# Antibody Fv design against a Roseobacteraceae LysR family regulator

Target, a LysR family transcriptional regulator from Roseobacteraceae: MDITLIKTFIEVANTGSFVAARDRLFVTQSAISLRIQRLEGSLGHQLFTRSKAGAVLTAEGQQFEPYALSLLKVWEEARQKIQFLMAMSVRLASAHNIRSGRVWGFAGSMPYRSRCRN

Starting Fv: VH: EVQLQQSGAELVRAGSSVKMSCKASGYTSDRARDNWVKQRPGQGLEWIGYIIPGSGVTKYNEKFKGKTTLTVDKSSSTAYMQLRSLTSEDSAVYFCARMERSGIYWDKDYWGQGTTLTVSS VL: DISMTQGTSSLSARLGDRVTISCRASQDILNHVNWYQQKPDGTVSLLIYYADKLYSGVPSRFSGSGSGTDYSLTISTLEQEDIATYFCQQLFSSPYTFGGGTKLEIK

In silico complex, binder last:
């Protein structure tokens, strides 16, 4: 399971449009379709149907959407924590060397808060 | 910032239909949902459904499917809700509420002022 | 359908009190909960999204907590402008149901 499939699912669900999702993700239409097909294959269910109004979530797609958002949340939190630990390691190494105070300026980009440590 | 301006109060006869509007001003996002919410006098909030303004994709509360039709006019940034076969149970304040997603969360939320509907027999 | 139960329909407190409003879902909703304030004039606004995230511009005396089926909104120090009715809403599964509301009054 590739997190890119989850991101693609969410963009199609959010916009209701494969075209809008393609444009937001900067990929080809065939890439969007393939990613959705891979995800559906992995889950064993269709997640979208095509209608005159656009890409419509199936019942299974509706069920999956909140879990998809939770997967992205956990993924982004894990990435932020790894970046924070790397920044702490660089700061500690700089302090032990006593050469110059270089501040590693990667603040977390978590949607609900960010935390600075100095 | 988005502001939502709803159409004015309506007094209509039972059995007729009404169509109310919700005009968005400001930047329109394609990661948006225009929700409609019912509030009967002295009662709580009831979710009717949403429409995605960019695509016109809808999702309805099954209780309101058949009673309501949600549409958008993308050129005027206006969402519409039509209620048909009106009864006294449809007398309520109706809100439109736009939610928008900037990242992984629906972290932008805007409510209209509400439209009061009174259905007379 | 997922029901959202606010156990208290009305709550009285004094200015400066710590106030907690509860909301219980009929199943696990994975923190897909919003909290709204409806002022006496009918104006509705978001306070908390995704269970515990403070909406932009909302005073820091408001906070959200909980997981699974049990969620809470807390006002750390009650102010006069906080007189309102408070609603939770689940955004996990359609229909996206609201709780019945808790009307907050000052003693």
């Amino acid at each position: 399971m590739d997190i890119t499939l989850i991101k693609t699912f969410i963009e199609v669900a959010n916009t209701g449009s494969f075209v809008a999702a393609r444009d937001r993700l900067f990929v080809t239409q065939s890439a969007i379709s393939l990613r959705i097909q891979r995800l559906e294959g992995s889950l064993g269910h269709q997640l979208f149907t095509r209608s005159k109004a656009g890409a419509v979530l199936t019942a299974e797609g509706q069920q999956f959407e909140p879990y998809a958002l939770s997967l992205l949340k956990v993924w982004e939190e894990a990435r932020q924590k790894i970046q924070f630990l790397m920044a702490m390691s660089v700061r500690l190494a700089s302090a032990h060397n006593i050469r110059s105070g270089r501040v590693w300026g990667f603040a977390g980009s978590m949607p609900y808060r960010s935390r600075c440590r100095n | 910032e988005v502001q939502l301006q709803q159409s004015g109060a309506e007094l209509v006869r039972a059995g007729s239909s009404v169509k109310m509007s919700c005009k968005a001003s400001g930047y329109t996002s394609d990661r948006a949902r225009d929700n409609w919410v019912k509030q009967r006098p002295g009662q709580g909030l009831e979710w009717i459904g949403y429409i995605i303004p960019g695509s016109g994709v809808t999702k309805y509360n099954e209780k309101f499917k058949g009673k309501t039709t949600l549409t958008v006019d993308k050129s005027s940034s206006t969402a519409y809700m039509q209620l048909r076969s009106l009864t006294s149970e449809d007398s309520a304040v109706y809100f439109c509420a736009r939610m928008e997603r900037s990242g992984i969360y629906w972290d932008k939320d805007y409510w209209g002022q509400g439209t009061t509907l009174t259905v007379s027999s | 359908d997922i029901s959202m139960t606010q156990g208290t329909s009305s709550l009285s407190a004094r200015l400066g009190d710590r106030v907690t409003i509860s909301c219980r879902a009929s199943q696990d909703i994975l923190n897909h909960v919003n909290w709204y304030q409806q002022k006496p004039d009918g104006t509705v606004s978001l306070l908390i999204y995704y269970a515990d995230k403070l909406y932009s511009g909302v005073p820091s005396r408001f906070s959200g907590s909980g997981s699974g089926t049990d969620y809470s909104l807390t006002i750390s120090t009650l102010e006069q402008e906080d007189i309102a009715t408070y609603f939770c809403q689940q955004l996990f599964s359609s229909p996206y149901t609201f709780g019945g509301g808790t009307k907050l009054e000052i003693k």

Numbering is sequential along each chain and follows no antibody scheme. Binder residues are marked VH or VL, and residues without a chain label belong to the target.

The site has two main parts. One includes the helical residues Glu11, Asn14, Thr15 and Arg24, the loop residue Gly16, and the stretch from Ala53 to Val56. In the starting design, VH Asp30 forms a salt bridge with Arg24, VH Arg31 and VH Arg101 pair with Glu11, and CDR-H2 covers Thr15, Gly16, Ala53, Gly54 and Val56. The other part is a helical surface running from Gln62 past Lys73. There VH Arg33 pairs with Glu65, the VL loops lie against Pro66, Tyr67 and Leu69, and CDR-H3 reaches Leu72 and Lys73.

All structures and binding changes described here come from computational prediction, and none was measured. Each candidate is made from, and compared with, the best design so far, called the reference.

1. VH Gly103Tyr has a positive predicted effect. The glycine, in CDR-H3, has no side chain to offer and makes no stable contact with the target. Tyrosine reaches Glu76, resting against it and forming a hydrogen bond. A phenol suits glutamate, since the ring can cover the methylene groups while the hydroxyl can donate to the carboxylate. This added contact probably explains the gain, although replacing glycine may also stiffen the loop. The candidate becomes the reference.

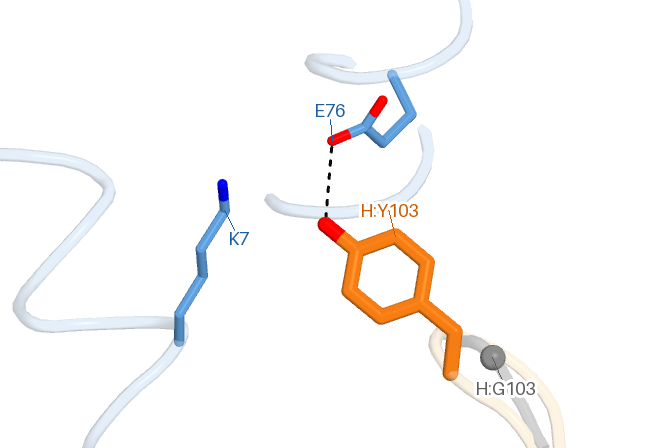
VH Gly103Tyr is shown with target Lys7 and Glu76, with the old residue in gray, the new side chain in orange and the target residues in blue. The close-ups each come from a single predicted structure, whose polar contacts are dashed; some don't hold up in repeat predictions, and the text doesn't count them.

2. For VH Ile52Val, the predicted effect is negative. Both residues sit against Thr15 from this CDR-H2 position, so no contact partner disappears. Valine keeps the branched, nonpolar character of isoleucine but is one carbon smaller, and a looser fit against the threonine is a plausible cause. The reference keeps VH Ile52.

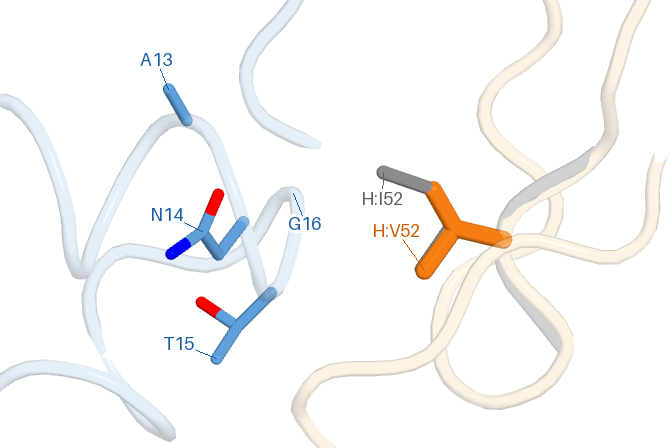
VH Ile52Val is shown beside target Ala13, Asn14, Thr15 and Gly16.

3. VL Phe92Leu, in CDR-L3, comes out negative in the prediction. Phenylalanine lies against both Pro66 and Tyr67, whose rings are natural partners for an aromatic side chain, whereas leucine meets only Pro66. Leucine is still hydrophobic, so its shape may be the poorer match, though this comparison cannot show that the missing Tyr67 contact is itself the cause. The replacement is dropped.

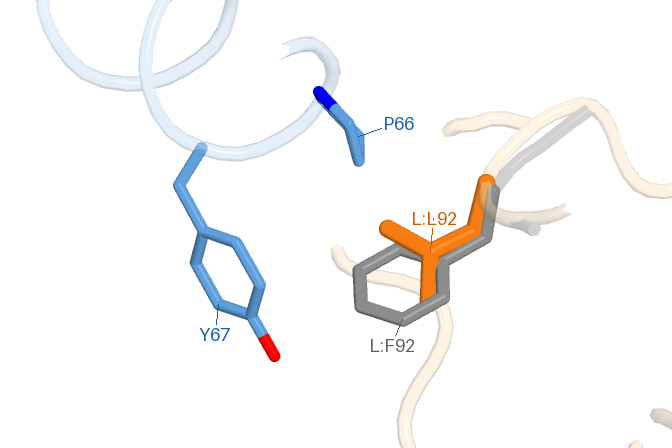
VL Phe92Leu is shown with target Pro66 and Tyr67.

4. The predicted effect of VL Ser93Tyr is positive. Serine at this CDR-L3 position has no lasting contact with the target, while tyrosine extends to Gln62 and Gln63. Glutamine is polar, but its methylenes and flat amide give a ring a useful surface to lie on. VH Lys59 stops resting against Gln62 in this model, and the broader coverage by tyrosine appears to outweigh that loss. The replacement joins VH Gly103Tyr in the reference.

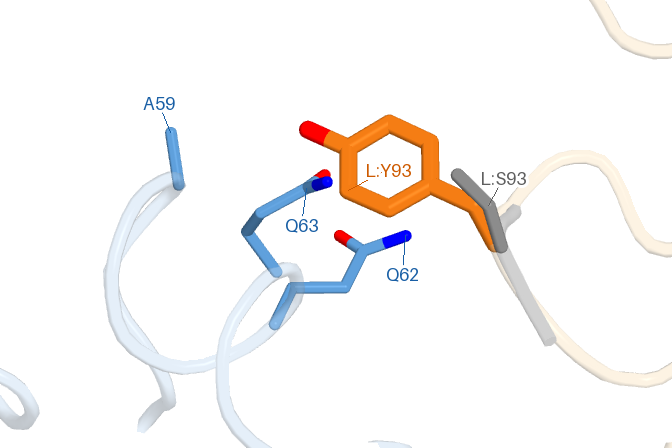
VL Ser93Tyr is shown with target Ala59, Gln62 and Gln63.

5. With VL Phe92Gly, the prediction moves in the negative direction. The ring that covers Pro66 and Tyr67 is gone, and glycine only grazes Gln62 and Pro66. Nearby contacts shift: VL Leu30 and VL Tyr93 both pick up Pro66, and VL Tyr93 lets go of Gln62. These adjustments apparently cannot make up for the missing nonpolar bulk, and glycine may also loosen the loop. VL Phe92 stays.

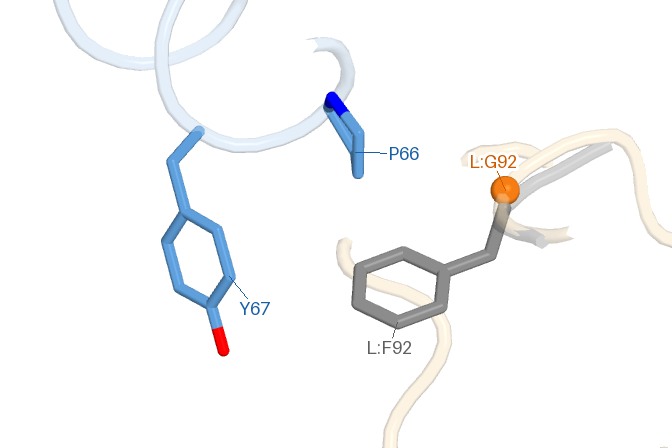
VL Phe92Gly is shown beside target Pro66 and Tyr67.

6. VH Ser29Ala is predicted to be neutral. The serine, in CDR-H1, only brushes Arg24, and alanine has no consistent target contact. Removing the hydroxyl seems to cost little, as expected for a residue at the rim of the interface whose neighbour, VH Asp30, supplies the salt bridge to Arg24. The reference is unchanged.

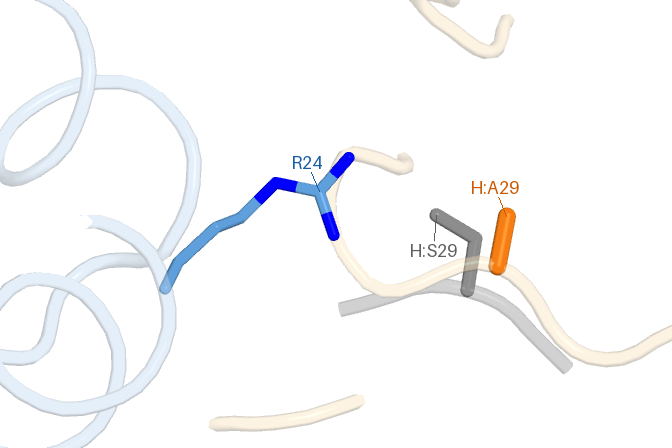
VH Ser29Ala is shown with target Arg24.

7. VH Asp109Asn leaves predicted binding about where it is. The replacement removes a negative charge near the end of CDR-H3 while keeping nearly the same shape. Neither side chain engages the target, which suggests that this charge is too far away to matter much. VH Asp109 is retained.

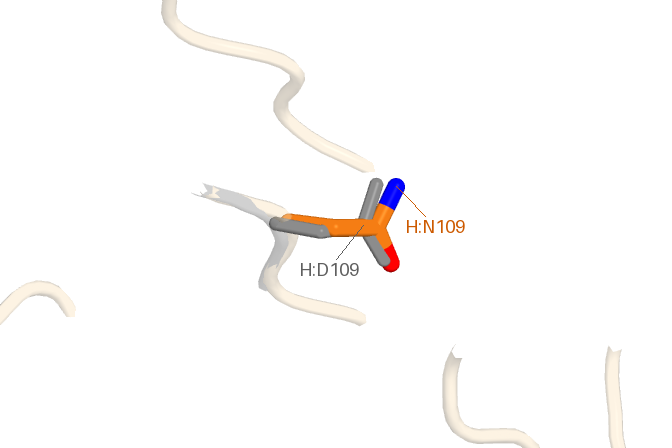
VH Asp109Asn is shown with no target residue near enough to be drawn.

8. VL Tyr93Thr has a negative predicted effect. Threonine gives up the contacts that tyrosine makes with Gln62 and Gln63 and forms no steady ones of its own. VH Lys59 settles back against Gln62, much as it does with the original serine. Both small hydroxyl residues fare worse than tyrosine here, which points to the reach and surface of the ring as the useful features. The reference keeps VL Tyr93.

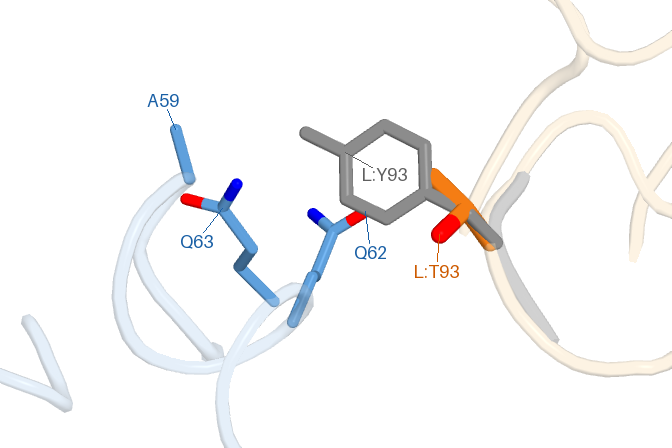
VL Tyr93Thr is shown beside target Ala59, Gln62 and Gln63.

9. For VH Ser29Gln, the prediction shows no appreciable change. Glutamine is longer and could in principle accept a hydrogen bond from arginine, yet it only skims Arg24, as serine does. With serine, alanine and glutamine all performing alike, this position seems to contribute little. The candidate is not carried forward.

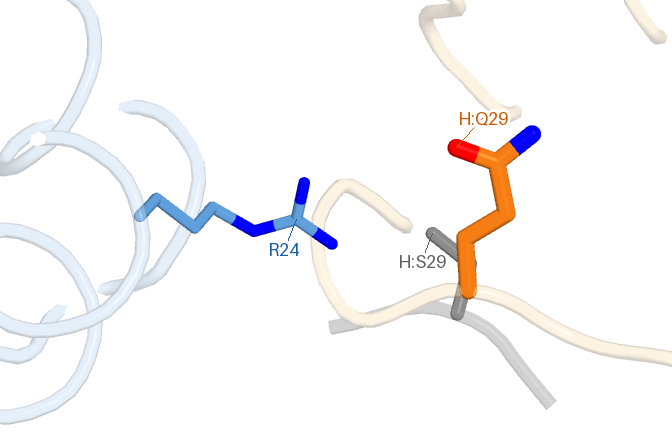
VH Ser29Gln is shown next to target Arg24.

10. The predicted effect of VH Ser55Asn is neutral. In CDR-H2, serine forms a hydrogen bond to the backbone of Thr15 and sits against Gly16. Asparagine bonds to the backbones of both, and VH Asp30 gains a contact with Thr15. The extra hydrogen bond brings no net benefit, perhaps because it takes the place of close packing and requires a larger polar group to shed water. VH Ser55 remains in the reference.

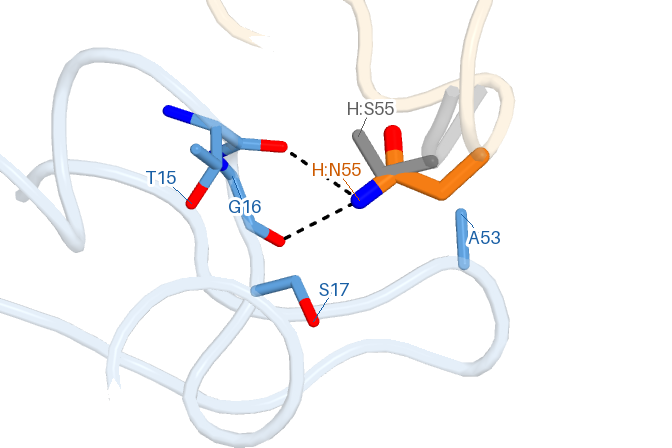
VH Ser55Asn is shown with target Thr15, Gly16, Ser17 and Ala53.

11. VH Gly56Ser makes essentially no difference to the prediction. Glycine and serine at this CDR-H2 position both have only a glancing contact with Ala53. There appears to be room for a small side chain, but the added hydroxyl finds no partner on the target. The glycine is kept.

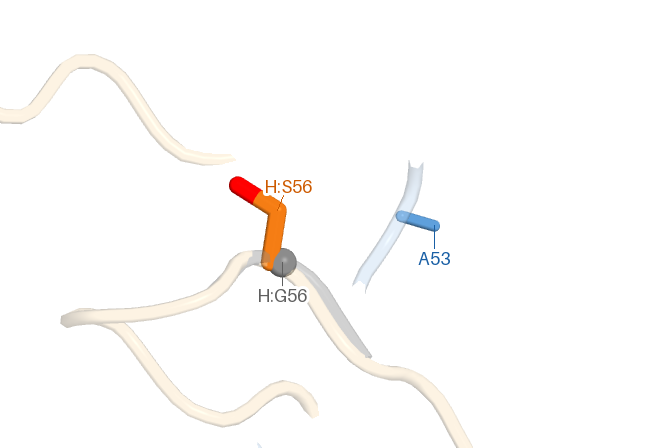
VH Gly56Ser is shown beside target Ala53.

12. VL Phe92Ile is neutral in its predicted effect. Isoleucine keeps the contact with Pro66 and loses the one with Tyr67. Elsewhere, VL Tyr93 trades Gln62 for Pro66, VH Ser29 gains a hydrogen bond to Arg24, and VL His32 loses both its bond to the Pro66 backbone and its contact with Leu69. Leucine has the same direct partner as isoleucine yet is negative, so losing Tyr67 cannot alone decide the outcome. The different branching or the surrounding shifts may compensate, but the contacts do not settle this. The reference retains VL Phe92.

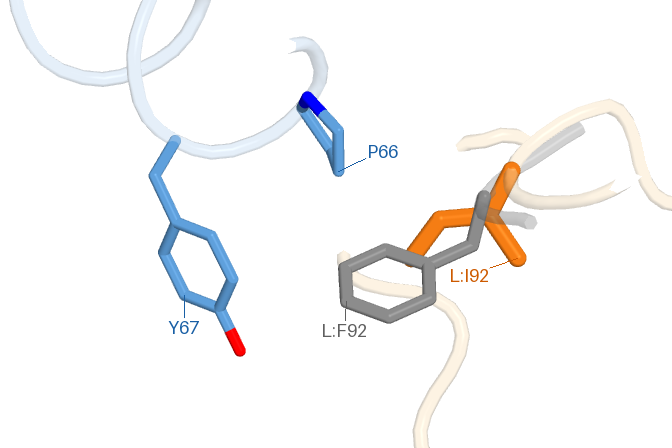
VL Phe92Ile is shown with target Pro66 and Tyr67.

13. For VL His32Phe, in CDR-L1, the predicted effect is positive. Histidine lies against Pro66 and Leu69 and forms a hydrogen bond to the Pro66 backbone. Phenylalanine covers the same residues but cannot make that bond. Proline and leucine present a nonpolar surface, so a slightly larger, fully hydrophobic ring probably fits it better and is easier to bury than a polar imidazole. This candidate becomes the reference.

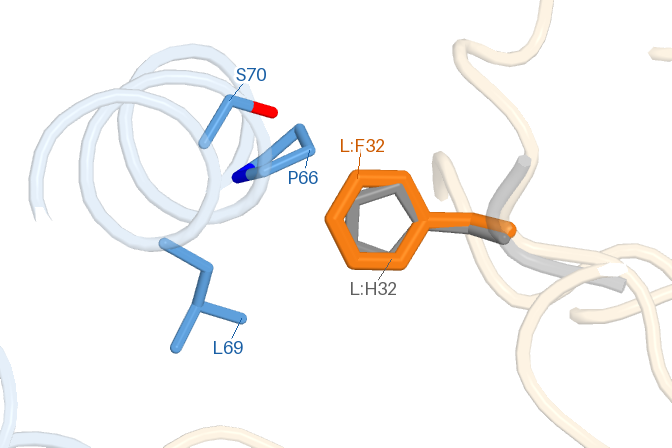
VL His32Phe is shown with target Pro66, Leu69 and Ser70.

14. VH Met99Asn has no clear predicted effect. At the base of CDR-H3, neither the flexible, nonpolar methionine nor the shorter, polar asparagine holds a contact with the target. VH Val57 loses touch with Ala53 at no evident cost, suggesting that this contact is a minor one. The replacement is not adopted.

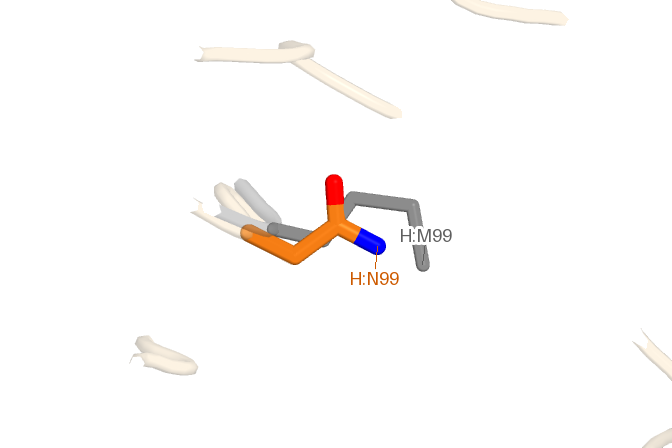
VH Met99Asn is shown without target residues, as none lies close enough to be drawn.

The best design overall is candidate 13, which carries VH Gly103Tyr + VL His32Phe + VL Ser93Tyr. Relative to the starting Fv, the predicted effect is large and positive, and the interface is modelled with confidence.

Final Fv: VH: EVQLQQSGAELVRAGSSVKMSCKASGYTSDRARDNWVKQRPGQGLEWIGYIIPGSGVTKYNEKFKGKTTLTVDKSSSTAYMQLRSLTSEDSAVYFCARMERSYIYWDKDYWGQGTTLTVSS VL: DISMTQGTSSLSARLGDRVTISCRASQDILNFVNWYQQKPDGTVSLLIYYADKLYSGVPSRFSGSGSGTDYSLTISTLEQEDIATYFCQQLFYSPYTFGGGTKLEIK

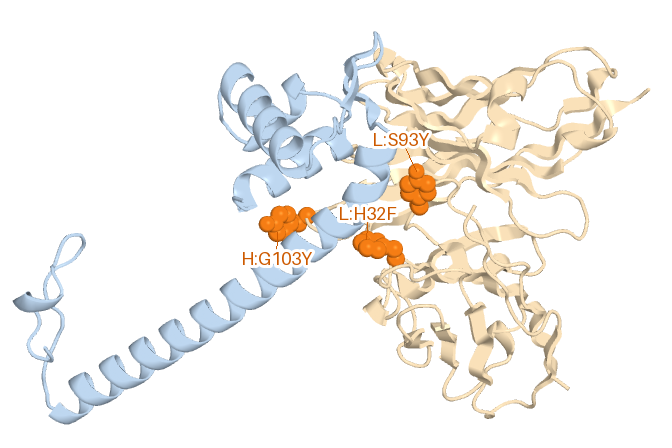
The whole final complex is shown with the target in pale blue, the binder in pale orange and the side chains that differ from the start as orange spheres.

Against this target, the predictions favor aromatic side chains along the helical surface from Gln62 to Glu76. Tyrosine at VL 93 covers Gln62 and Gln63, phenylalanine at VL 32 covers Pro66 and Leu69, and tyrosine at VH 103 bonds to Glu76 and, in the final model, also meets Leu72. VL 92 calls for a bulky hydrophobic residue of suitable shape over Pro66, with phenylalanine and isoleucine about equal. On the other part of the site, isoleucine is preferred to valine at VH 52, and either serine or asparagine at VH 55 can bond to the Thr15 backbone.

Other contacts support the final model, although no candidate tests them. VH Asp30, VH Arg31 and VH Arg33 form salt bridges with Arg24, Glu11 and Glu65 respectively, while VH Lys59 bonds to Gln62 and VH Arg101 to Asn14. VH Val57 lies between Gly16 and the Ala53 to Val56 stretch, VL Leu30 meets Tyr67, and VH Ile104, VH Tyr105 and VL Tyr50 gather around Lys73.

The predictions argue against leucine or glycine at VL 92, small hydroxyl residues at VL 93, and shortening VH Ile52. They show little to gain from the replacements tried at VH 29, 56, 99 and 109, which sit at the rim or away from the target. An extra hydrogen bond is no guarantee of a gain either: the models more consistently favor a side chain that reaches the target and matches the surface it covers.